# Side-chain substitutions in a minibinder against a BrnT family toxin

The target is a BrnT family toxin from an unclassified member of the Spirochaetota.

Target sequence: MEERIISRESIVAILNKETDVIVYPSTRDEDLDLYFGKDGVKYLLVVYNRETCTIVTARNMRKNEKEIYNEVIHHEKEKAN

Starting binder sequence: QDINGYVSVAQDTDDGLVFVLITDDDNVVMAQSRAAFERNIRQFFRVEYDVDATVDVDESSGTVTVTYTDDDGRTWVIEFTANGDATIYELQ

Predicted structure:
Amino acid sequence: MEERIISRESIVAILNKETDVIVYPSTRDEDLDLYFGKDGVKYLLVVYNRETCTIVTARNMRKNEKEIYNEVIHHEKEKAN
Amino acid sequence: QDINGYVSVAQDTDDGLVFVLITDDDNVVMAQSRAAFERNIRQFFRVEYDVDATVDVDESSGTVTVTYTDDDGRTWVIEFTANGDATIYELQ
Repeated sequence: MEERIISRESIVAILNKETDVIVYPSTRDEDLDLYFGKDGVKYLLVVYNRETCTIVTARNMRKNEKEIYNEVIHHEKEKAN
Repeated sequence: QDINGYVSVAQDTDDGLVFVLITDDDNVVMAQSRAAFERNIRQFFRVEYDVDATVDVDESSGTVTVTYTDDDGRTWVIEFTANGDATIYELQ
């Protein structure tokens, strides 16, 4: 049985930036931040409401989102070197 | 706009009763109260689809009804239940 469950531990790790995470403010709702991050091999988007301090939704990244995420993270690591 | 998914109300060992909407493209919307669930679904529709949705959660039937108007002025209703595929129709 294949599970597509996004675990609470993965969400927490991303919100705490325990992995390589990119955060953008939402352009569609001023209360929301978009956390793009990885947990192991899973590429996740976590939508966080700053005003209520709650998770609104989480999902796997789309293909184009993964590509942009990897490009941004790769660039960030090149700057550190 | 072909949004499909289902609703689950489940007892979680740590959190008690939890409302969950899971879509076919793996979005998960969660809350521990009806009001928070409705708010989170509205914000999910803003983020993913750039629409202002009206959301109604019927706890007795386990149905979530989402209504929104698209950029062409057409109004859509999506009904999510525990039974699998959502029902999507246009209001005339």

All structures and binding effects here are computed, not measured.

## Helix 1 and strand 3

The first mutant carries Q43I and F44Y in the binder's helix 1, trading an amide for a branched hydrocarbon and adding a hydroxyl to a ring. What Gln43 and Phe44 touch is unknown, since the starting design cannot be placed reliably on the target. Predicted affinity is seemingly lower, so the start remains the incumbent, the best design so far. The mutant's placement is also uncertain, leaving no contacts to explain the loss.

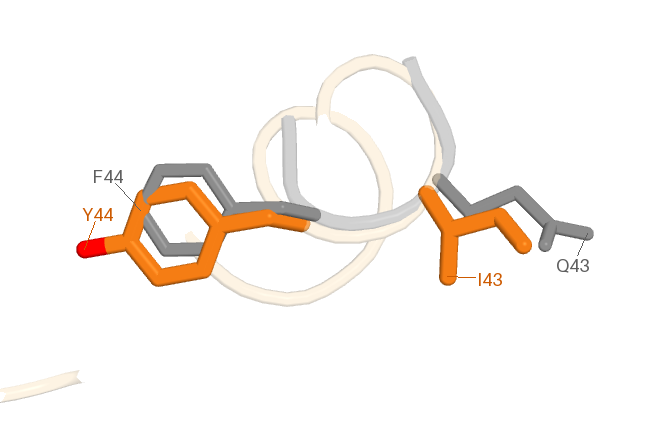
Q43I and F44Y, with the old binder overlaid on the new pose, old side chains gray and new ones orange; target residues, otherwise blue, are too distant to appear. Here and below, any dashes link polar atoms that lie close in one sampled model; the discussion ignores those that don't recur across predictions.

V28I lengthens the binder's Val28 in strand 3, while E48S removes the charge of Glu48 in helix 1; neither has known partners. With both present, the hold on the target is expected to loosen. Losing the acid could matter, but so could the extra bulk.

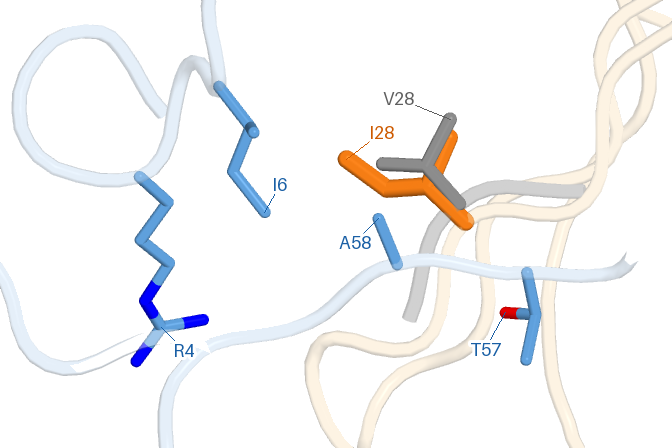
V28I beside target Arg4, Ile6, Thr57 and Ala58.

V29I enlarges the next strand residue, Val29, and Q43E turns the binder's Gln43 into an acid. Assessed for binding, this mutant is predicted to be weaker than the incumbent. Glutamate keeps glutamine's shape but loses its side-chain hydrogen-bond donor, a possible cost.

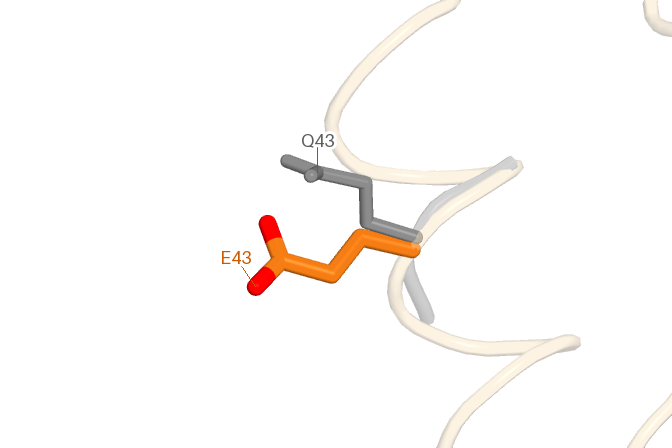
Q43E, with the old binder overlaid on the new pose and no target residue in range.

D26E and V28L each add a carbon to a strand 3 side chain, preserving the charge of Asp26 and the hydrophobicity of Val28. The pair weakens computed affinity. Leucine favors strands less than valine does, though no dependable pose ties that to the result.

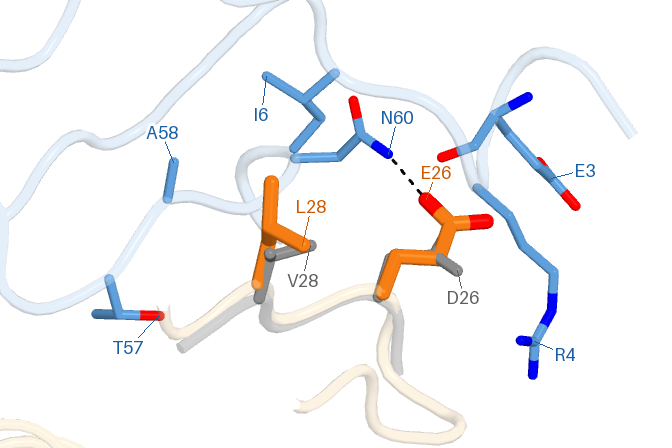
D26E and V28L near target Arg4, Ile6, Thr57 and Ala58.

Y49P replaces the binder's Tyr49 at the end of helix 1, and D50L makes the adjoining loop residue, Asp50, hydrophobic. Together they impair modelled binding. Proline lacks a backbone amide hydrogen and may disturb the last helical turn, but its effect cannot be separated from the lost charge.

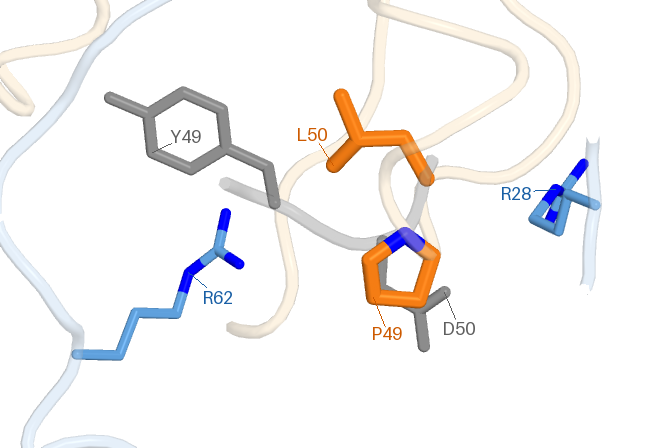
Y49P and D50L with target Arg28 and Arg62, the old binder overlaid on the new pose.

R39V and E48A exchange two charged helix residues, Arg39 and Glu48, for small nonpolar ones. The predicted interaction suffers. Neither replacement can form a salt bridge, and valine is a poor helix former; either fact might contribute.

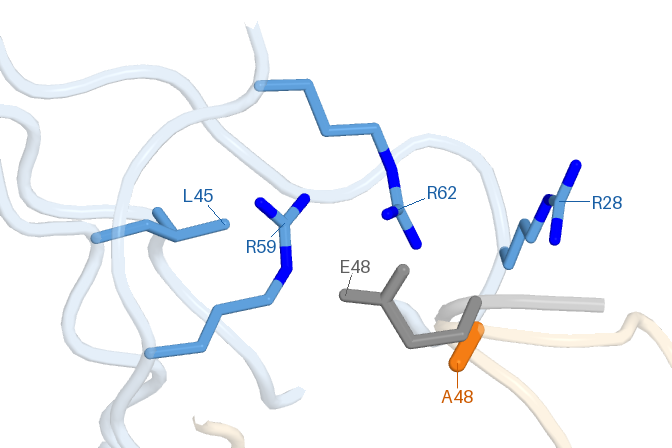
E48A with target Arg28, Leu45, Arg59 and Arg62.

M30F puts a rigid ring in place of the flexible Met30 in strand 3, while E48D shortens the binder's Glu48. Computed affinity appears lower than the incumbent's. Keeping a negative charge at position 48 is thus not enough in this pairing, although the ring could be responsible.

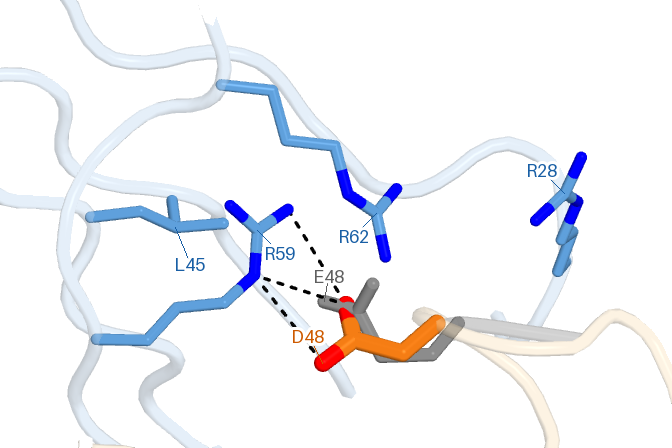
E48D with target Arg28, Leu45, Arg59 and Arg62.

V29I returns, now with R39E, which reverses the charge of the binder's Arg39. Given these substitutions, the grip is predicted to slacken. Both mutants containing Ile29 have lost ground, but each also introduces an acid into the helix, so the cause stays open.

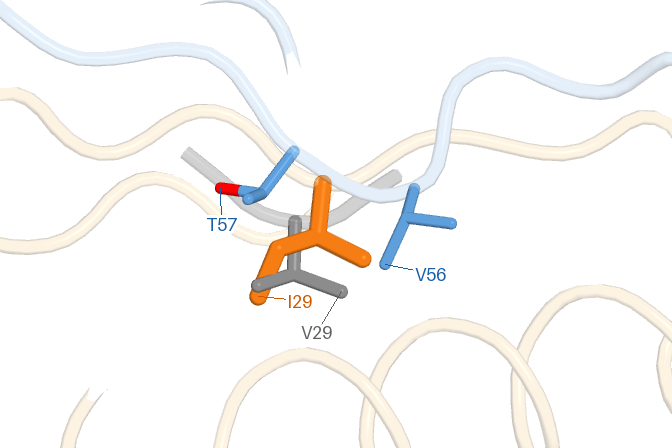
V29I beside target Val56 and Thr57.

D26E and Q43E are next combined, lengthening the strand's Asp26 and charging the helix's Gln43. In the prediction, this mutant binds less strongly than the incumbent. Both substitutions have fared the same way with other partners, yet neither has been seen alone.

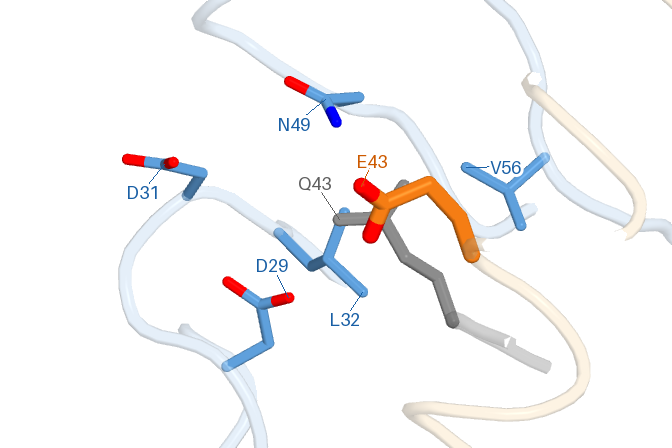
Q43E among target Asp29, Asp31, Leu32, Asn49 and Val56.

N27E replaces the neutral Asn27 of strand 3 with a longer acid, and R39Y makes the helix's Arg39 aromatic. The effect is weaker predicted affinity. Both push an already acidic binder further negative, which may be unhelpful, though there is no settled geometry to check.

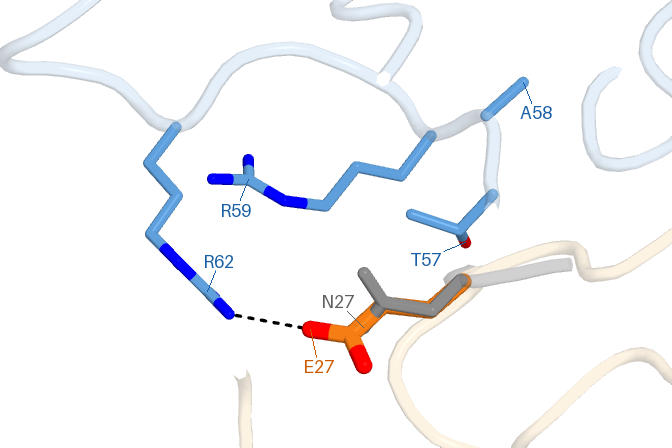
N27E with target Thr57, Ala58, Arg59 and Arg62.

## The loops and the helix face

D25W puts a large indole at the binder's loop residue Asp25, and N40R gives helix residue Asn40 a long, positive side chain. These changes reduce modelled binding. Both add considerable bulk, which could be hard to accommodate.

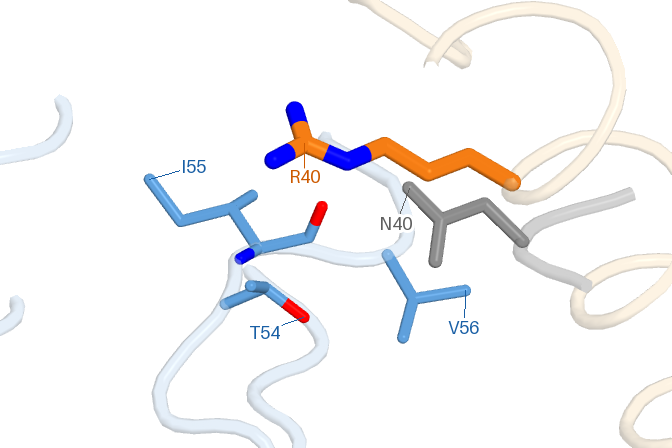
N40R beside target Thr54, Ile55 and Val56.

Within helix 1, F44L swaps the ring of Phe44 for a branched aliphatic group, and E48R reverses the charge of Glu48. The computed interaction deteriorates. With so drastic a partner substitution, this says little about leucine itself.

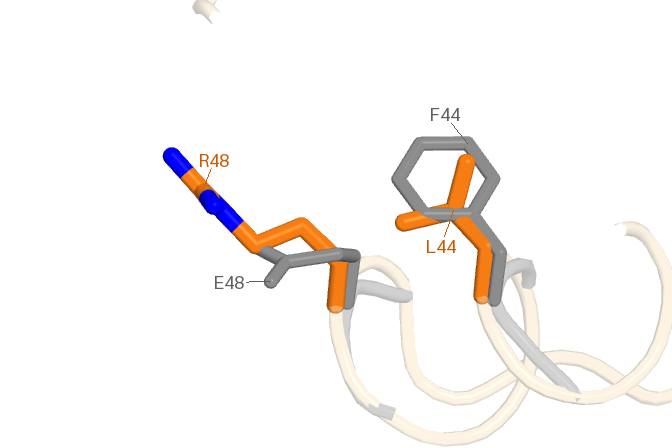
F44L and E48R, with the old binder overlaid on the new pose and no target residue near enough to draw.

Q43M replaces the amide of the binder's Gln43 with a thioether, while E48S again trims Glu48. Affinity, as modelled, seems to fall below the incumbent's. Methionine has roughly glutamine's reach, so lost polar bonding at one site or both is a plausible cause.

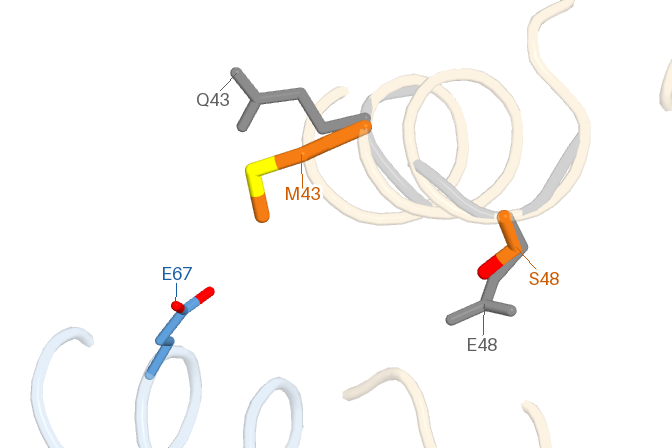
Q43M and E48S with target Glu67, the old binder overlaid on the new pose.

D25K and D50S remove two acids from the binder's loops, making Asp25 positive and Asp50 neutral. With this pair in place, the hold is expected to weaken. The acids might complement basic target residues, but the pose is too uncertain to show it.

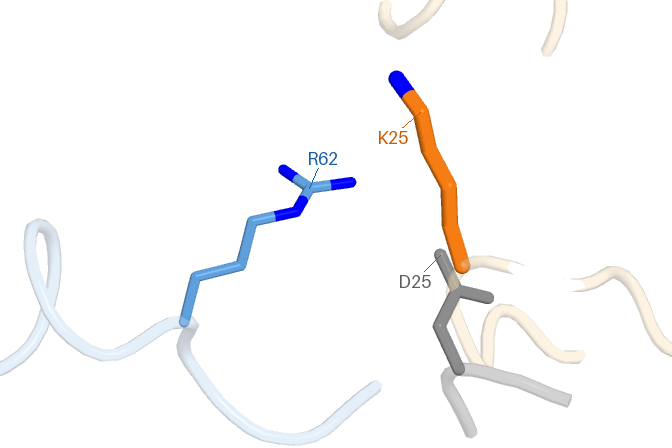
D25K near target Arg62.

V28W and Q43W install tryptophans at the strand's Val28 and the helix's Gln43. This mutant is computed to bind less tightly than the incumbent. Every enlargement of Val28 has accompanied a loss, suggesting limited room there, although a second substitution is always present.

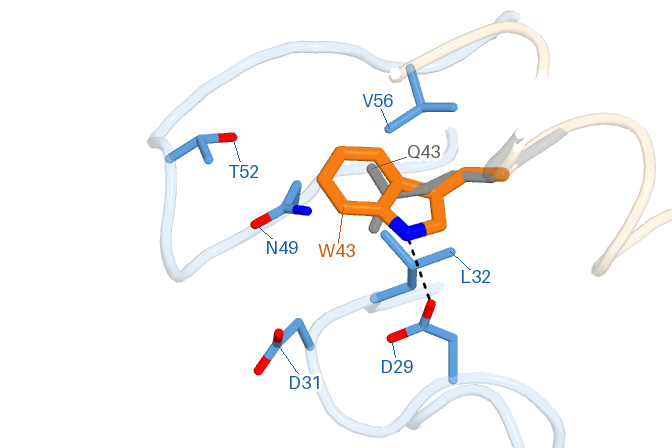
Q43W among target Asp29, Leu32, Asn49, Thr52 and Val56.

D25S takes the charge off the loop's Asp25, and N40E adds one at the helix's Asn40. The predicted interaction is poorer, and the starting design is still the incumbent. Net charge is unchanged, so charge placement or side-chain shape may be what counts.

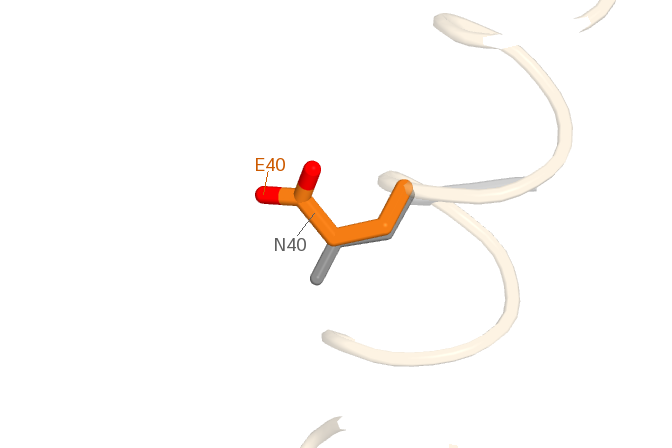
N40E, with the old binder overlaid on the new pose and no target residue close by.

## Across the sheet and helix

V7A shrinks the binder's Val7 in strand 1, and F44M replaces the ring of Phe44 with an unbranched, flexible chain. Neither original residue has assignable target contacts. Predicted affinity is far higher, and this mutant becomes the incumbent, with both substitutions carried forward.

The binder now has a well-defined position, in which Met44 rests against target Thr57 and Ala7 makes no persistent target contact. Methionine may mould itself to that surface better than the bulkier phenylalanine and tyrosine or the branched leucine, letting the helix settle. That is an inference: Ala7 could act through the binder's own packing, and no mutant separates the two.

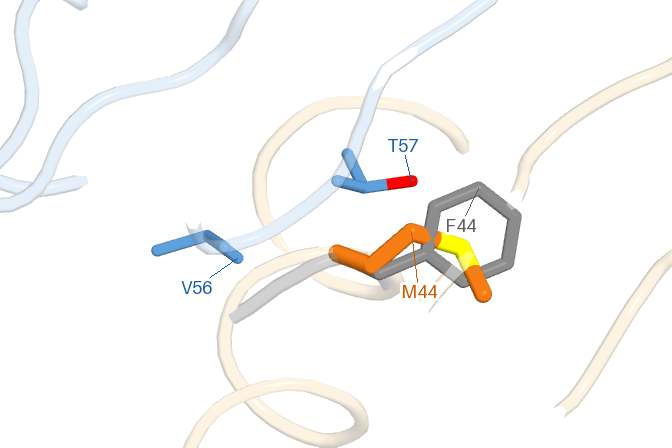
F44M beside target Val56 and Thr57.

N27Q lengthens an amide in strand 3, and N83D turns a loop amide into an acid. In the incumbent, Asn27 hydrogen-bonds to target Thr57 and lies against target Arg59, whereas Asn83 has no lasting contact with the target. With both substitutions, the hold is predicted to tighten, and this mutant takes over as incumbent.

Gln27 keeps the same partners, and Asp83 likewise makes no stable contact. Elsewhere, salt bridges from binder Asp25 to target Arg62 and from binder Asp50 to target Arg28 disappear, so the contacts do not explain the gain. A longer neutral amide might meet target Thr57 more comfortably, or Asp83 might help indirectly. The similarly sized glutamate at position 27 accompanied a loss, but with R39Y and in a different background.

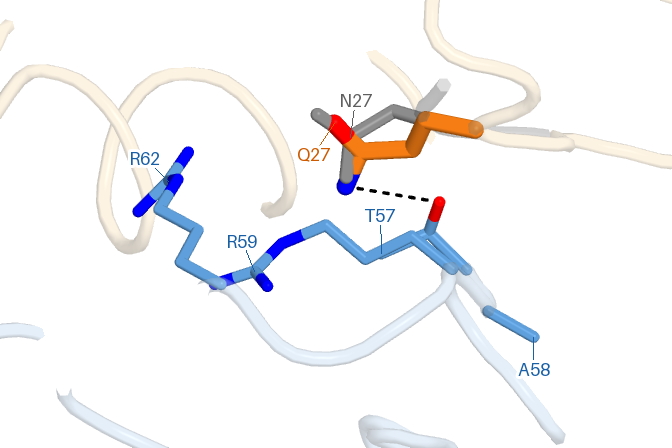
N27Q with target Thr57, Ala58, Arg59 and Arg62.

## The interface as a whole

The best design overall carries V7A, N27Q, F44M and N83D. Its interface is modelled with confidence, and it is predicted to bind far better than the start.

Final binder sequence: QDINGYASVAQDTDDGLVFVLITDDDQVVMAQSRAAFERNIRQMFRVEYDVDATVDVDESSGTVTVTYTDDDGRTWVIEFTADGDATIYELQ

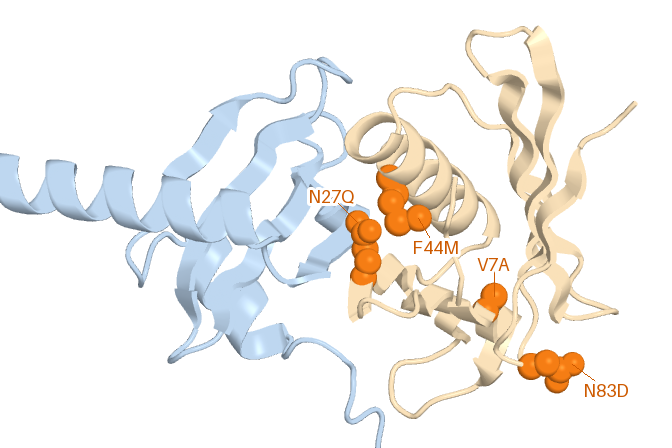
The final complex, with the target pale blue, the binder pale orange and side chains that differ from the start as orange spheres.

The predictions favor a binder that lays a strand and a helix against the target strand running from Thr54 to Asn60. The backbone of binder Val28 hydrogen-bonds to target Thr57 and to the backbone of Ala58, with binder Gln27 adding its own bond to Thr57. From the helix, Asn40 bonds to the backbone of target Ile55 and touches target Val56, while Met44 covers target Thr57. This region appears to suit neutral amides at binder positions 27 and 40, a compact strand former at 28 and a flexible hydrophobe at 44, the last seen only together with Ala7.

Around this centre, the modelled interface relies on matched polarity. Binder Gln43 hydrogen-bonds to target Asp29 and Asn49 while leaning on target Leu32 and Val56, a mixed site that suits an amide. Binder Arg46 forms a salt bridge with target Asp29, binder Glu48 with target Arg59 and Arg62, and binder Asp15 with target Arg8. Binder Val47 meets the target's own Val47 and bonds through its backbone to target Arg28. Binder Ile22, Arg39 and Asp50 add packing against target Ile5, Thr52 and Arg28, respectively.

The predictions argue against enlarging binder Val28, replacing Arg39 or Asn40, making Gln43 acidic or hydrophobic, and shortening, neutralizing or reversing Glu48. These cautions are tentative, since they come from paired substitutions in designs without a reliable pose. They do agree with the final model, which favors keeping the hydrogen-bonding amides and complementary charges around a pliable nonpolar contact at target Thr57.